Mutational analysis of a minibinder against an actinomycete kinase

The target was a kinase from Actinomycetes, with the sequence: MTATLELAVLVGLQAAGKSTFYRQRLAGRYALVSKDRYPRAARGKQRRQMREVTEALAAGTCVAVDNTNPTPDEWWPLLAAGHAHGAAVTAYWFPPDLTGSLRRNATRTGRGRVPDIGVRATAARLRRPSTADGFDAVREVRFDGHGGFEVRPATPQ

The starting minibinder, of 94 residues, had the sequence: MSDLLSREDRERFRRYAERVAERARRRGFSREAAERAARRFLRLMEEAFGRSRAYRRAGLPDREAYREMRALFARLANLRLPGGISVLDVLLED

All structures were computed, and the effects on binding are predictions that have not been tested by experiment.

For the S52Q variant, predicted affinity fell sharply relative to the parent sequence, here the starting design. S52, in the binder's second helix, had formed a hydrogen bond with the backbone of target A132. The longer glutamine may not have fitted so close to the target's main chain, but the variant could not be placed reliably enough to tell.

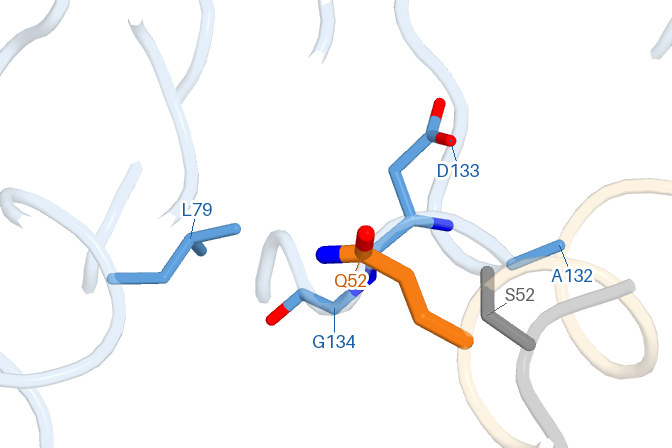
S52Q overlaid on the parent's pose near target L79, A132, D133 and G134, with the old side chain in gray, the new one in orange and target residues in blue. Each close-up shows one of several predicted models, with close polar atoms joined by dashes; the text follows the consensus of the predictions, so the two can differ.

When L76F was modeled, the complex was strongly destabilized. L76, in the binder's third helix, had rested against target W76. Phenylalanine preserved the hydrophobic character but gave no dependable binding mode, which suggested that its larger, rigid ring was poorly accommodated beside the indole.

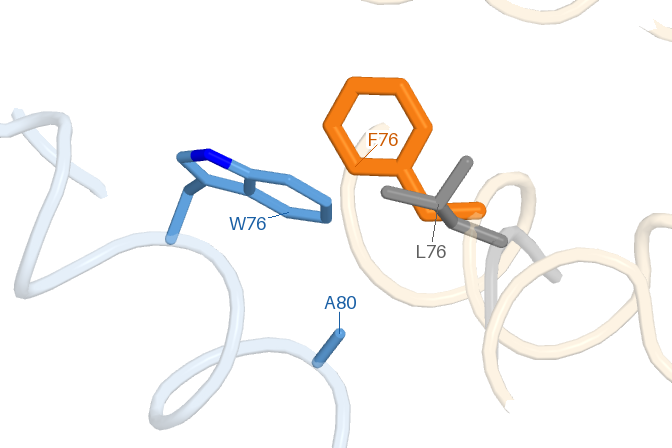
The binder mutation L76F, with target W76 and A80.

If F73V were made, binding would likely be much poorer. From the third helix, binder F73 had contacted target W76, L79, A80 and H83. A short, branched valine probably could not span this largely nonpolar patch, and no well-defined complex emerged.

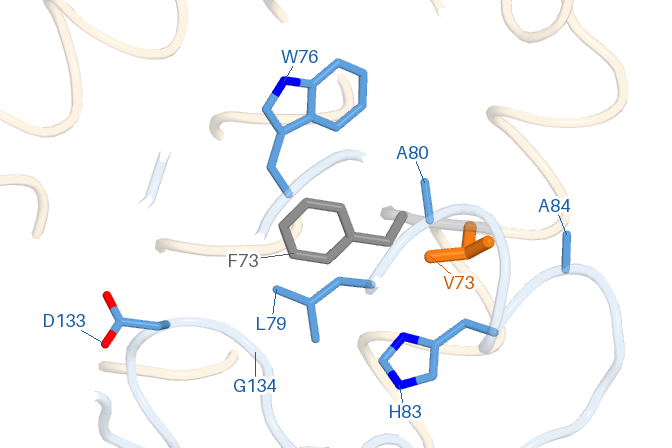
F73V, with target residues including W76, L79, A80 and H83.

The net prediction for R70N was far weaker binding. R70, also in the binder's third helix, had lain against target H83 and formed a salt bridge with target D136. Asparagine has neither the reach nor the charge of arginine, which may explain why the variant's position on the target was uncertain.

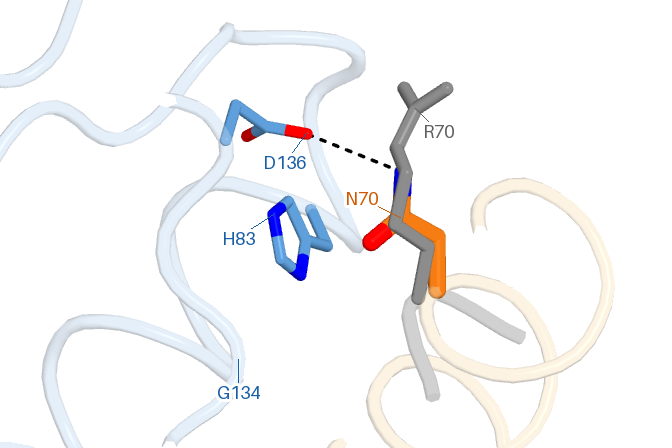
R70N, with target H83, G134 and D136.

With F73L in place, predicted binding fell steeply, and the model settled on no trustworthy arrangement. Leucine is closer in size to phenylalanine than valine is, yet it too fell short. The patch between target W76 and H83 therefore seemed to call for a broad aromatic surface as well as hydrophobicity.

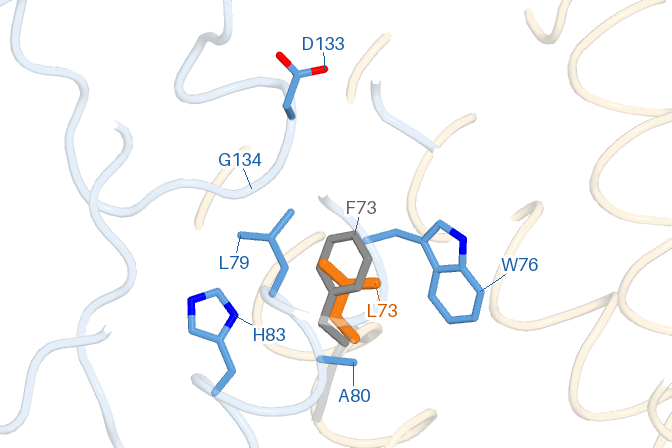
F73L, with target residues including W76, L79, A80 and H83.

In terms of binding, R70E presumably made the binder far inferior to the parent sequence. The mutation put a negative charge where arginine had paired with target D136, and the bound geometry became unreliable. Repulsion may have contributed, but since neutral asparagine also fared badly, loss of the arginine's contacts was the simpler inference.

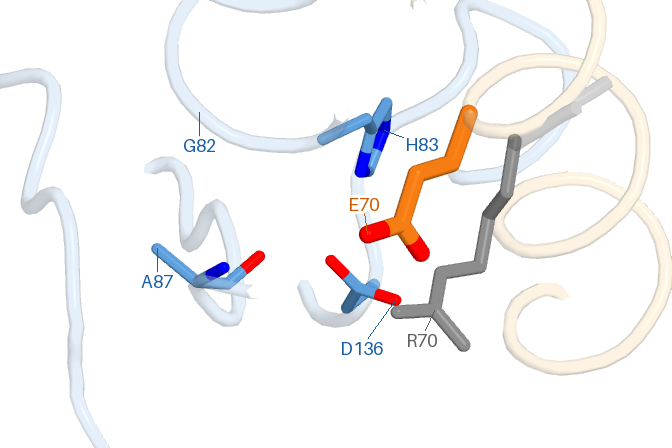
R70E overlaid on the parent's pose, with target G82, H83, A87 and D136.

For the P61T variant, computed affinity dropped far below that of the parent sequence, with no credible placement on the target. Binder P61 lay in the loop between the second and third helices and made no persistent target contact, so the contacts did not explain the result. Proline may have helped to shape that loop.

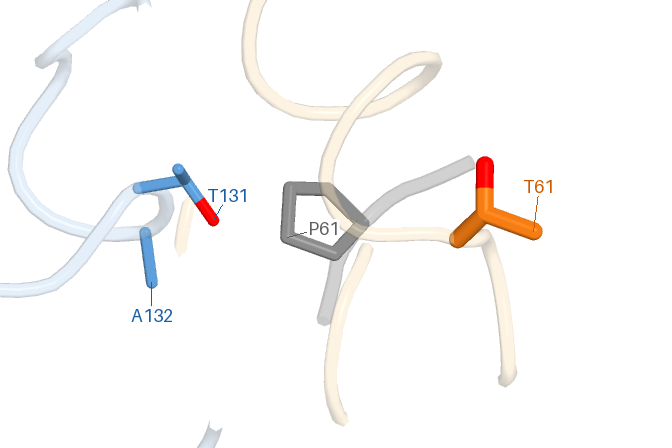
P61T, with target T131 and A132.

When R12N was modeled, the complex was greatly destabilized. R12, in the binder's first helix, had leaned against target D73 and formed a salt bridge with it. A short, neutral amide could not reproduce this ion pair, a plausible reason why the variant lacked a well-supported orientation.

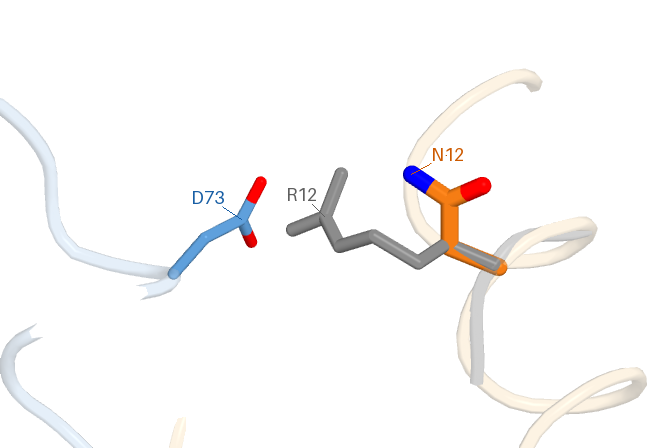
R12N overlaid on the parent's pose, with target D73.

If S52T were made, binding would likely be much better. In the binder's second helix, serine's hydrogen bond to the backbone of target A132 gave way to packing of threonine against target G134, and the binder shifted on the target. Binder E8 gained a salt bridge with target R127, while binder R12 moved its packing from target D73 to P72 and approached the like charge of R127. Binder R56 lost its hydrogen bond to the backbone of target R128 and its salt bridge with target D133. Taken with S52Q, this suggested room for an added methyl group beside the glycine but not for a long side chain, although the benefit could not be separated from the wider rearrangement. The S52T variant became the parent sequence.

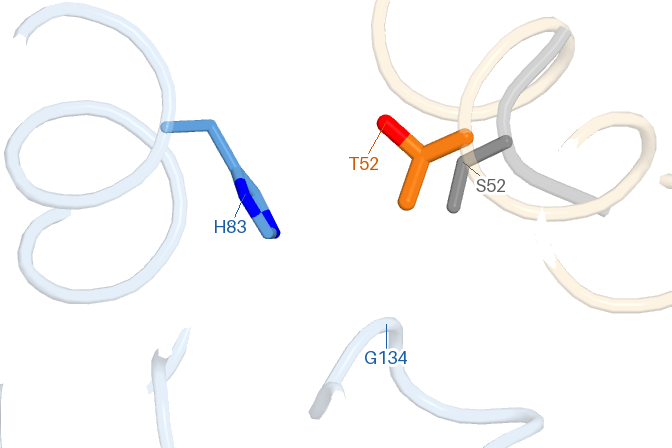
S52T with the two binders superimposed, showing target H83 and G134.

The overall prediction for Y16R was poorer binding. In the parent sequence, Y16 of the binder's first helix hydrogen-bonded to target D73 and W76 and lay against the latter. Arginine kept contact with W76 and formed a salt bridge with D73, but the ion pair apparently did not make up for the tyrosine's ring and hydrogen bonding.

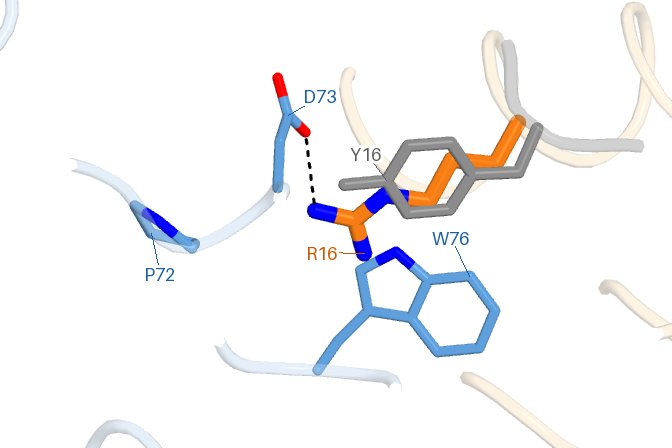
Y16R, with target P72, D73 and W76.

With R70Q in place, modeled binding fell markedly, and the complex was poorly defined. In the shifted parent, binder R70 contacted target G86 and no longer paired with D136, so loss of that salt bridge could not be the cause here. Across the substitutions at this position, the length or positive charge of arginine appeared to matter in either orientation.

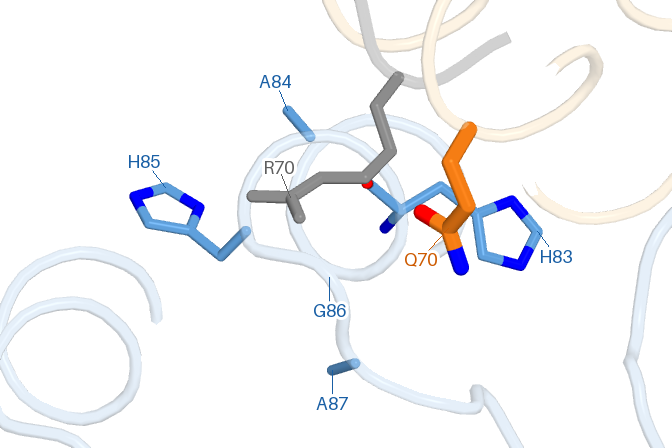
R70Q, with target H83, A84, H85, G86 and A87.

As a binder, the Y16N variant was predicted to be far inferior to the parent sequence. Asparagine retained a hydrogen bond to target D73 but lost contact with target W76. Elsewhere, binder F49 moved from target L79 to D133 and binder T52 from target G134 to A132, while binder R12 gained packing against target D73 and binder R56 lost it against target D136. Since arginine had still reached W76 and cost less, covering the tryptophan seemed an important role of position 16.

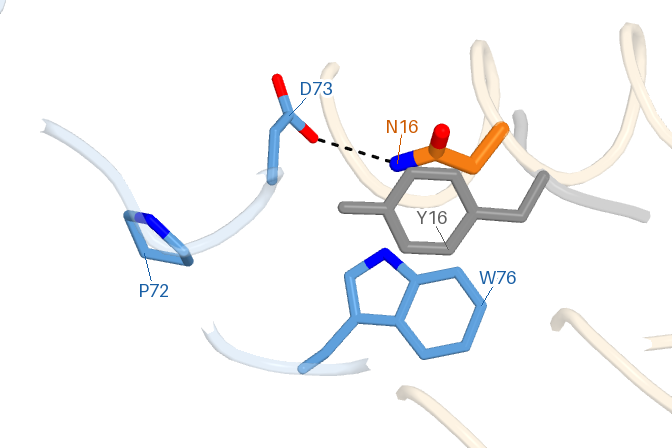
Y16N, with target P72, D73 and W76.

For the A74L variant, expected affinity was far below that of the parent sequence. A74, in the binder's third helix, had only grazed target A84. Leucine may have been too bulky for the gap, although the variant's placement was too uncertain to demonstrate a clash.

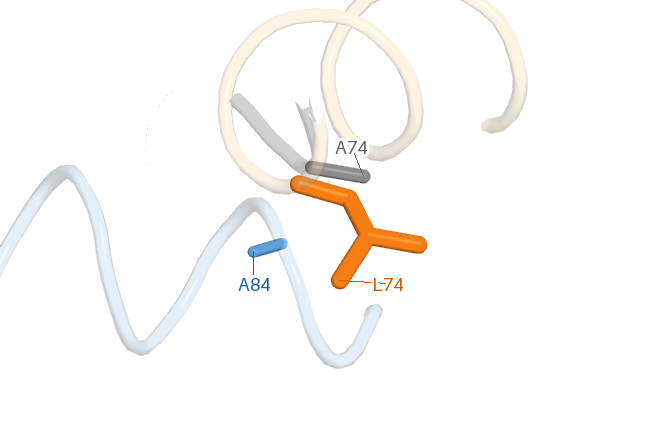
A74L overlaid on the parent's pose, with target A84.

When A77V was modeled, the complex was stabilized. In the parent sequence, A77 of the binder's third helix had no lasting target contact, whereas valine reached target A80, probably filling a small nonpolar space. Binder Y16 gained packing against target D73 but lost its hydrogen bond to target W76, and binder L92 also lost contact with W76. Binder R12 no longer lay close to target R127, which may have eased repulsion. A77V joined S52T in the parent sequence.

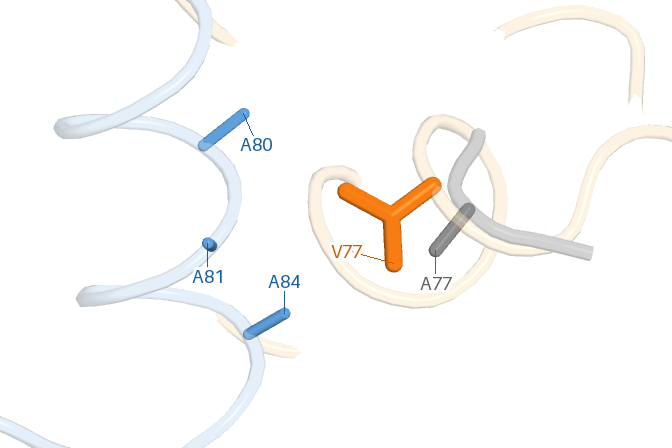
A77V, with target A80, A81 and A84.

If L88W were made, binding would likely be far poorer. L88, in the binder's fourth helix, had sat against target W76, whereas the new tryptophan contacted target M50 and P77. Binder L92 also gained contact with M50, and binder Y66 lost its hydrogen bond to the backbone of target G86. The added contacts apparently did not compensate for those given up.

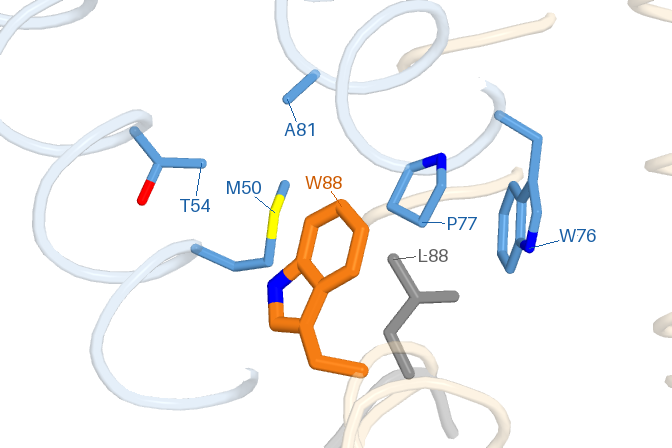
L88W, with target M50, T54, W76, P77 and A81.

The best design overall carried S52T and A77V. It had a confidently modeled interface and was predicted to bind far better than the starting design.

Its sequence was: MSDLLSREDRERFRRYAERVAERARRRGFSREAAERAARRFLRLMEEAFGRTRAYRRAGLPDREAYREMRALFARLVNLRLPGGISVLDVLLED

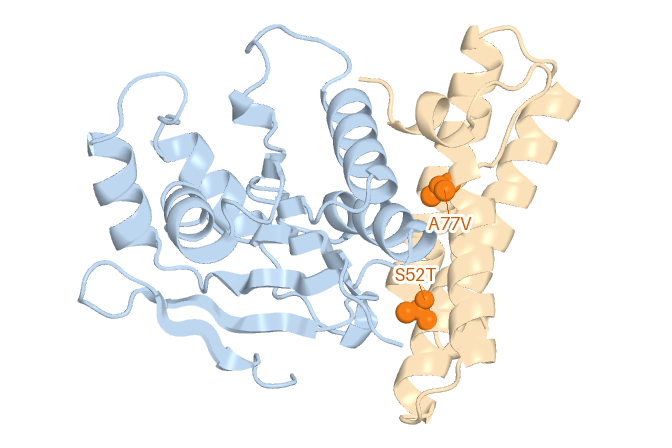
The whole final complex, with the target in pale blue, the binder in pale orange and the side chains changed by S52T and A77V as orange spheres.

Taken together, the predictions favored a binder that surrounded target W76 with aromatic and aliphatic side chains, supplied in the final design by Y16, F41, M45, F49, L88 and L91, and that covered target A80, H83 and A84 with the ring of F73. Tyrosine was preferred at binder position 16, where it combined packing with a hydrogen bond to target D73. At the polar margins, the models favored arginine at binder position 70, which finally hydrogen-bonded to the backbone of target A84, and, in the starting design, at position 12. Salt bridges from binder E8 to target R127 and binder R56 to target D136 were also present, though neither binder position was mutated.

The predicted gains came from modest enlargements to compact, branched residues: threonine at binder position 52 against target G134, and valine at 77 against target A80. The predictions argued against larger additions of bulk at binder positions 52, 74, 76 and 88, against removing the rings at 16 and 73 or the arginines at 12 and 70, and against exchanging the loop proline at 61 for threonine.